Q: How can a small helical binder cover a site where oily and aromatic side chains lie among charged ones? The target is the ribosomal silencing factor RsfS: MTASAEARETALIAAQAAADKLATDVSILDVSDRLAITDAFVLTSAPNERQVQSIVDAVEESLREHGVKPVRREGVAEGRWVLLDFVDVVVHVQHTEERAYYALERLWKDCPVIPFTDRDAPPAASAPAPSSDDASDDDRTADAAVDAGPGETDR

The starting minibinder has 63 residues: GPSEIAVKQYEELKKEAEEFMEEQAEKFIENPNASKKDVRHLLMMFKAIYGLLDILYEKVKSQ

Modelled complex:
């Protein structure tokens, strides 16, 4: 079972909105095999509560422009972790201090990664994004640490 | 049915999450360098995990 095309599109829009607000460690997990009730998780982080809220606002605004609104929010009052439920996609915006070794990512270690490349990333960041490096063919090495891309580098 | 599958998946995830939280708590208890800030990070992690479990439970219930 794989995330639907609609869920993947929603997740990619959310991920780009977060990246536009300088979220770190943006990743998308296909959770459709683990959970019948949703398709993808978008994981993001930021170093302070103000930026966490800025990312939340940008994700909601960008998805609203595509006709998608959240049906639930959790953690907004706390401001250090926020969960946005867009039905077939759940977005998590977390403070970097809590994301390290306490992150929800470890609960999903066996879930496939949906590739995301920030369209505004600096040219030195990585290999061309949507190429043959899709993780689908490498499923036997699933959960390889998010591949920074061979050829990434340098100063 | 589908709701039965969703309940089972939720219960398995909840169990895994609770085991993970227990492991982190044990590591914290055994860390001689743990600080008050480390306690706050641990607590915040638990809150985030239970926030996710609450969202998923509501989705299962809405089936």
């Amino acid at each position: 079972m794989t995330a639907s095309a609609e869920a993947r599109e929603t997740a990619l829009i959310a991920a780009q909105a977060a990246a536009d607000k300088l979220a770190t460690d943006v990743s998308i997990l296909d959770v459709s095999d683990r959970l019948a009730i949703t398709d993808a998780f978008v994981l993001t982080s930021a170093p302070n509560e103000r930026q966490v809220q800025s990312i939340v606002d940008a994700v909601e605004e960008s998805l609203r422009e595509h006709g998608v609104k959240p049906v639930r929010r959790e953690g907004v009052a706390e401001g250090r972790w926020v969960l946005l439920d867009f039905v077939d996609v759940v977005v998590h915006v977390q403070h970097t201090e809590e994301r390290a070794y306490y992150a929800l990512e470890r609960l999903w270690k066996d879930c496939p990664v949906i590739p995301f490349t920030d369209r505004d990333a600096p040219p030195a960041a990585s290999a061309p994004a949507p190429s043959s490096d899709d993780a689908s063919d490498d499923d036997r090495t699933a959960d390889a640490a998010v591949d920074a891309g061979p050829g990434e580098t340098d100063r | 049915g589908p709701s039965e599958i969703a309940v089972k998946q939720y219960e398995e995830l909840k169990k895994e999450a609770e085991e993970f939280m227990e492991e982190q708590a044990e590591k914290f208890i055994e860390n001689p360098n743990a600080s008050k800030k480390d306690v706050r990070h641990l607590l915040m992690m638990f809150k985030a995990i239970y926030g996710l479990l609450d969202i998923l439970y509501e989705k299962v219930k809405s089936q």

A: Its two helices must bury nonpolar surface while leaving charges with water or a partner. Every verdict on binding here comes from scoring a predicted interface, so neither structures nor outcomes are measured.

Q: With the starting design as the current lead, what do Gly51Ala and Asp54Gly do?

A: The variant ties by the score, so the lead stays. On binder helix 2, Ala51 rests against target Glu74 and Trp81, and Gly54 removes a like charge near Glu74. Binder Lys47, however, loses Trp81.

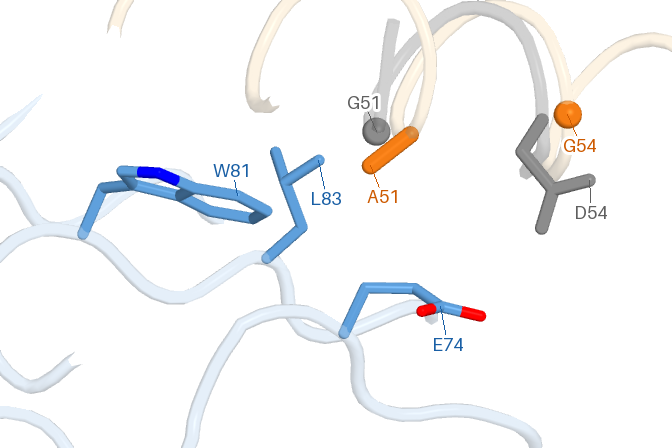
Gly51Ala and Asp54Gly, with old side chains gray, new ones orange, and target Glu74, Trp81 and Leu83 blue. Dashes in these pictures mark polar contacts in a single prediction; only those that persist from model to model count as bonds in the text.

Q: What about Gln9Trp with Ile49Phe?

A: It underperforms badly in silico, with no reliable pose. Gln9, on binder helix 1, hydrogen-bonds to the backbone of target Arg34 and Ala36, which tryptophan probably cannot reproduce. Enlarging binder Ile49, which grazes target Leu104, may also matter.

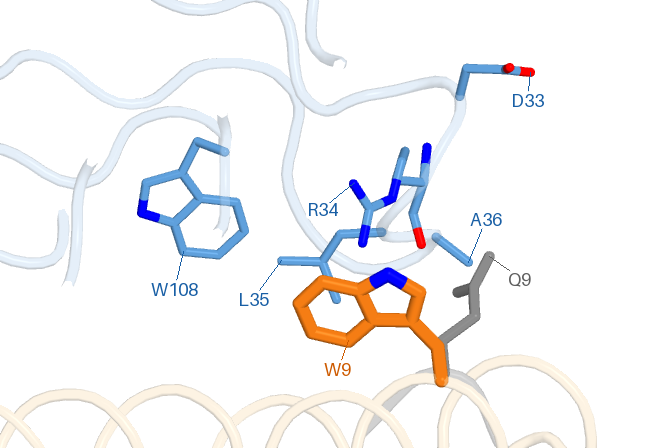
Gln9Trp beside target Arg34, Leu35 and Ala36.

Q: And Phe20Tyr, His41Ser, Met44Phe and Ala48Pro?

A: They come out level in silico and are not kept. Binder Tyr20 adds target Ala103, and Pro48 adds target Ala100. But Ser41 gives up a hydrogen bond to target Glu98, and Phe44 retains only Glu98 among methionine's neighbours. Gains and losses may cancel.

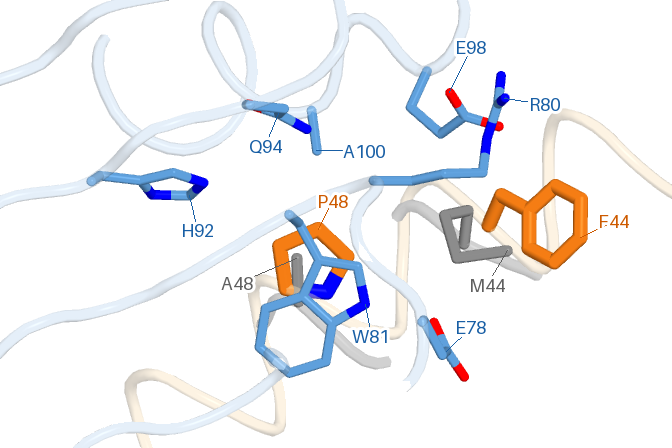
Ala48Pro and Met44Phe near target Trp81, Glu98 and Ala100.

Q: How do Gln9Tyr and Lys47Val fare?

A: The variant is far inferior by the score and cannot be placed with confidence. It removes both the amide that bonds to the target backbone and the long side chain lying against target Trp81, so either could be responsible.

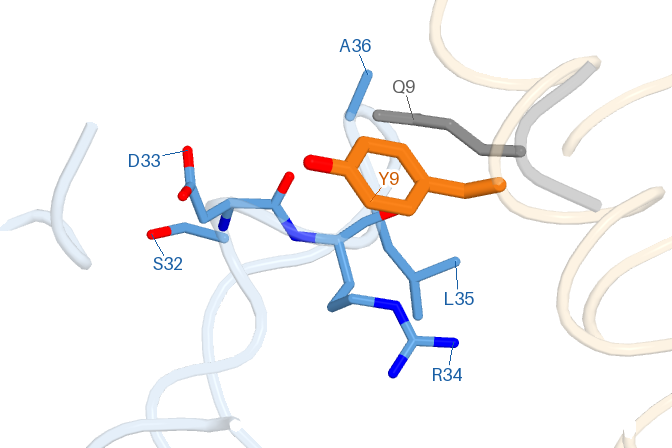
Gln9Tyr overlaid on the earlier pose, near target Arg34, Leu35 and Ala36.

Q: What follows from Leu42Ala, Ile49Lys, Leu52Ile and Lys59Met?

A: This variant underperforms severely in silico, and its placement is uncertain. In the lead, binder Leu52 sits against target Phe41 and Leu104, while binder Lys59 pairs with target Asp85 and bonds to the Val87 backbone. Methionine can make neither polar link, though the other replacements may share the blame.

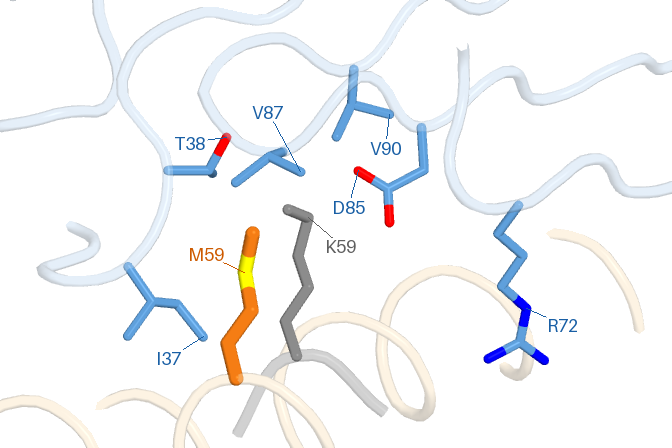
Lys59Met near target Ile37, Asp85 and Val87.

Q: What of Leu13Ile and Leu42Phe?

A: By the score it is a draw, and neither is carried forward. Binder Ile13 keeps target Trp108 and trades Leu107 for Arg34, while binder Phe42 reaches target Tyr102. Against that, binder Gln9 loses its bond to the Arg34 backbone.

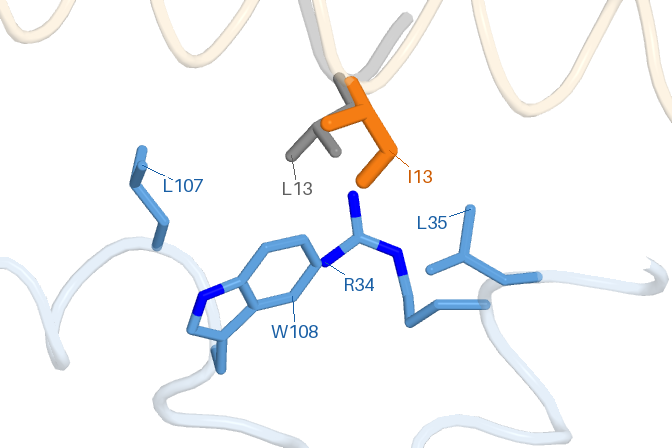
Leu13Ile among target Arg34, Leu107 and Trp108.

Q: How about Ala17Leu, Gln24Phe, His41Glu and Ile49Tyr?

A: The set is inferior by the score. Binder Glu41 forms a salt bridge with target Arg99, and Tyr49 meets target Leu104. Yet the hydrogen bond to target Glu98 goes, and binder Met44 and Lys47 both leave target Trp81, which may outweigh the gains.

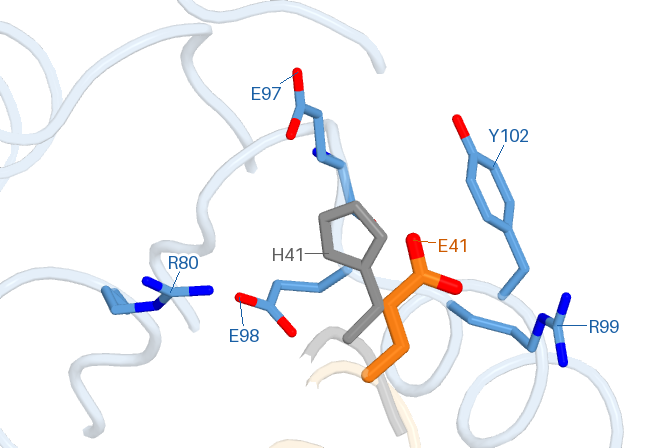
His41Glu near target Glu97, Glu98 and Arg99.

Q: What happens with Gln24Leu, Leu43Glu, Met44Tyr and Asp54Gly?

A: This variant outperforms in silico and becomes the current lead. Binder Leu24 lies against target Tyr102, where glutamine has no steady contact, plausibly shielding the ring from water. Tyr44 keeps target Arg80 and Glu98, Glu43 makes no lasting contact, and Gly54 removes the acid near target Glu74. No single replacement can take the credit.

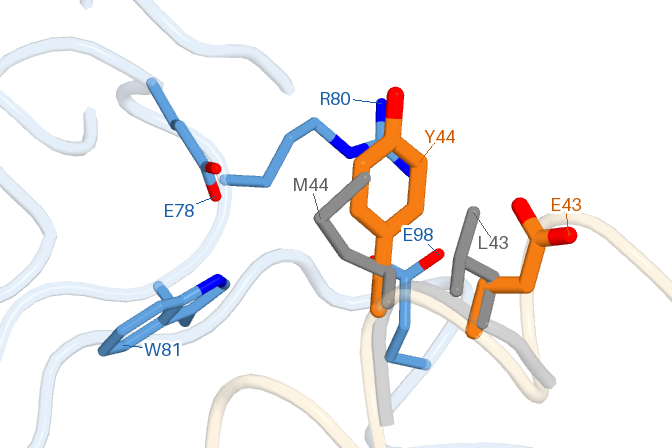
Met44Tyr and Leu43Glu with target Arg80, Trp81 and Glu98.

Q: On that lead, what do Ala6Ser and Leu52Met do?

A: The pair underperforms in silico. Binder Leu52 here touches target Phe41, His92 and Trp108, whereas methionine keeps only Trp108, suggesting a poorer fit. Binder position 6 only brushes the target either way.

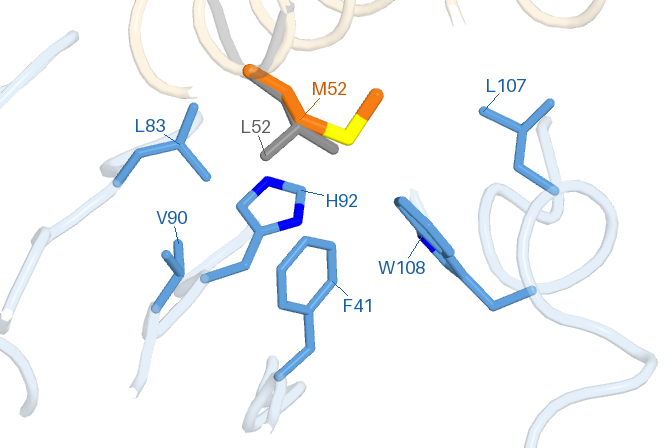
Leu52Met among target Phe41, His92 and Trp108.

Q: And Gln9Phe, Leu13Asp, Leu42Val and Lys47Trp?

A: The result is far inferior by the score, and no dependable pose emerges. Phe9 lacks the amide that bonds to target Ala36, Asp13 puts a charge where leucine covers target Trp108, and Trp47 forfeits a salt bridge with target Glu78. Each is a plausible cost.

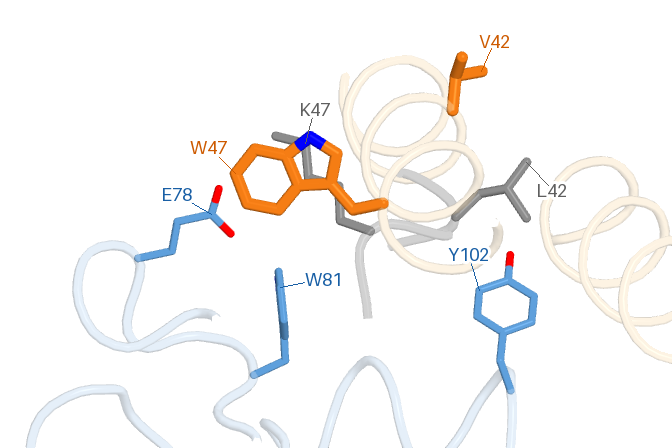
Lys47Trp and Leu42Val overlaid on the earlier pose, with target Glu78, Trp81 and Tyr102.

Q: What about Leu42Trp with Gln63Phe?

A: It matches the lead in silico and is set aside. Binder Trp42 finds no steady partner. The terminal Phe63 adds target Ala36 to Ile37, while binder Lys47 slips off target Trp81.

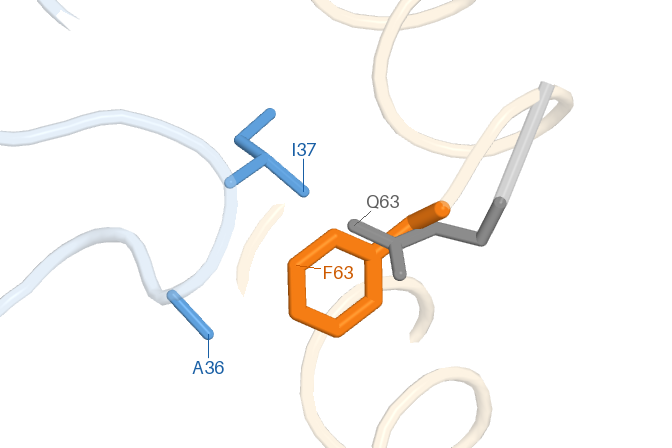
Gln63Phe beside target Ala36 and Ile37.

Q: How do Leu13Lys and Lys59Tyr compare?

A: They underperform by a wide margin in silico, leaving the pose unresolved. Lys13 brings charge to a nonpolar contact with target Trp108, and Tyr59 cannot form the salt bridge to target Asp85. Removing a like charge near target Arg72 apparently does not compensate.

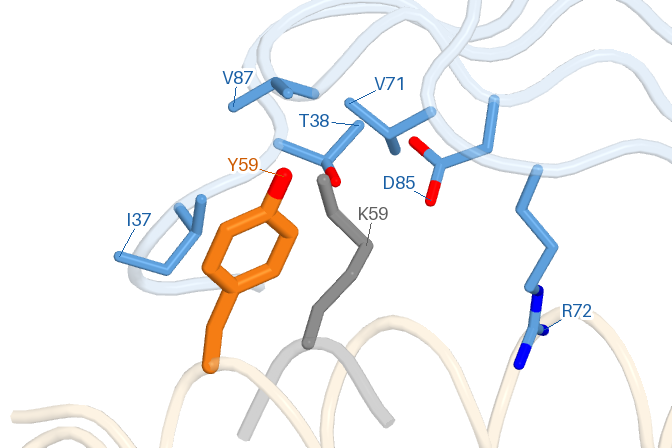
Lys59Tyr near target Arg72, Asp85 and Val87.

Q: What comes of Phe20Tyr and Tyr44Ile?

A: Superior by the score, this variant becomes the current lead. Binder Tyr20 keeps target Arg106, trades Leu107 for Tyr102, and hydrogen-bonds to the Ala103 backbone. Ile44 keeps the same neighbours, and binder Ala48 also gains Tyr102. The new hydroxyl may help, but Phe20Tyr also appears in an earlier tie, so context seems to matter.

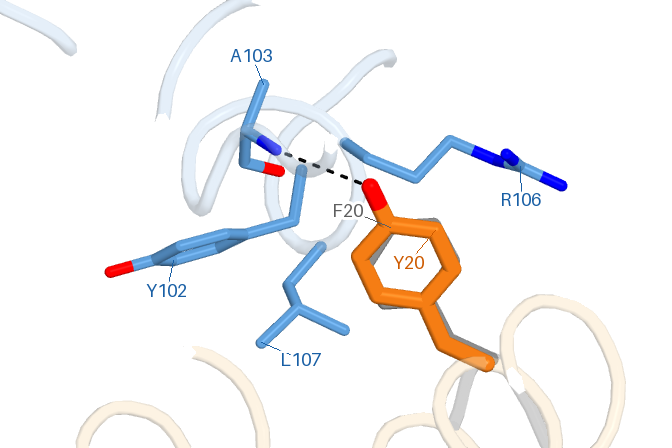
Phe20Tyr with target Tyr102, Ala103 and Arg106.

Q: And Gln9Glu with Leu52Phe?

A: That variant is much inferior by the score. Binder Phe52 touches more of the target, adding Leu83, Val90, His92 and Trp108. However, Glu9 loses the bond to target Arg34, binder Ala48 leaves target Tyr102, and binder Lys59 no longer nestles against target Asp85. The larger ring may be wedging helix 2 away.

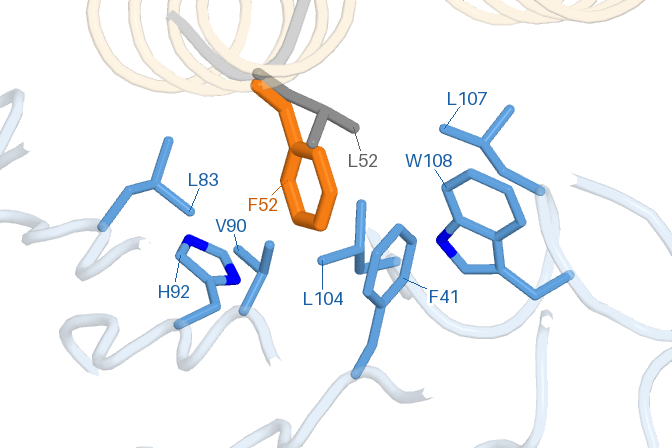
Leu52Phe among target Phe41, Leu83, His92 and Trp108.

Q: What do Phe28Tyr and Val39Leu give?

A: They outperform in silico, and both join the current lead. Binder Tyr28 now meets target Tyr101, while Leu39 stays off the interface and binder Lys47 loses target Trp81. The new aromatic contact is a likely contributor, though it is not isolated.

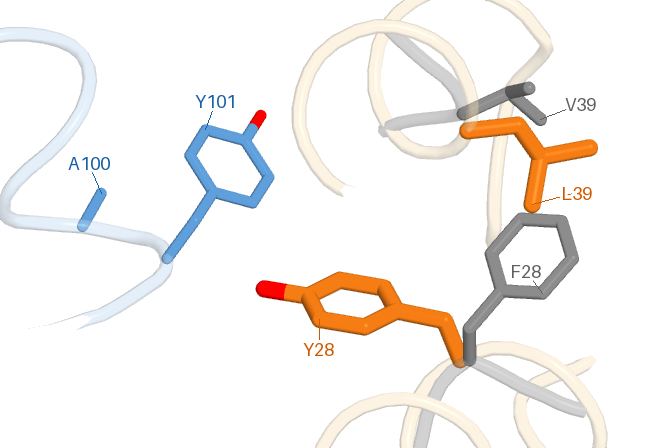
Phe28Tyr and Val39Leu with target Ala100 and Tyr101.

Q: How about Ala17Leu, Leu24Gln, His41Asn and Ser62Lys?

A: The variant is inferior by the score. Asn41 loses the hydrogen bond to target Glu98, and Lys62 replaces a hydrogen bond to target Arg72 with a like charge. Binder Tyr28 also leaves target Tyr101, and binder Tyr20 shifts its backbone bond from target Ala103 to Tyr101.

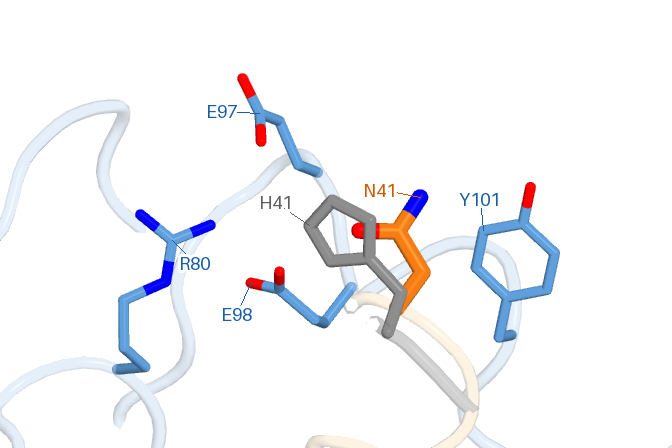
His41Asn near target Glu98 and Tyr101.

Q: Which design is best overall?

A: The current lead, which far outperforms the start in silico. It carries Phe20Tyr, Gln24Leu, Phe28Tyr, Val39Leu, Leu43Glu, Met44Ile and Asp54Gly: GPSEIAVKQYEELKKEAEEYMEELAEKYIENPNASKKDLRHLEIMFKAIYGLLGILYEKVKSQ

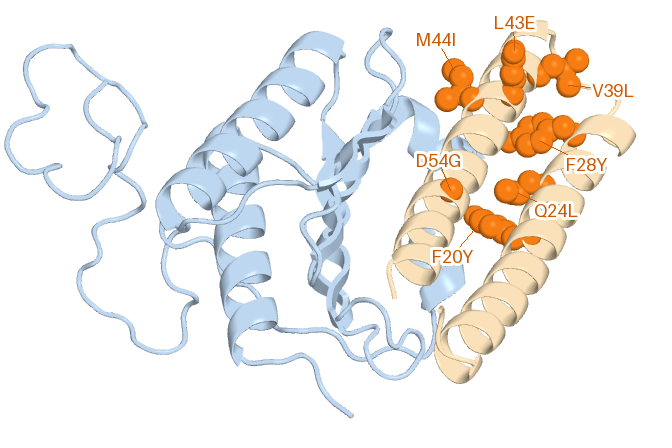
The final complex, with the target pale blue, the binder pale orange, and side chains that differ from the start as orange spheres.

Q: What does this target want from a binder?

A: The predictions favor a nonpolar core of moderate size: binder Leu52 against target Phe41 and Leu104, leucine or isoleucine at 13 against target Trp108, and binder Leu56 and Val60 over target Ile37. Around it they favor matched polar groups: Gln9 for the backbone of target Arg34 and Ala36, Lys59 for target Asp85, and Ser62 for target Arg72. Tyrosines at binder positions 20 and 28 appear to suit the target stretch from Tyr101 to Ala103, while position 44 accepts several bulky side chains.

They disfavor variants that replace Gln9 or Lys59, put a charge at 13, reshape Leu52, or enlarge Ala17. Because the replacements always come in groups, each of these preferences is an inference.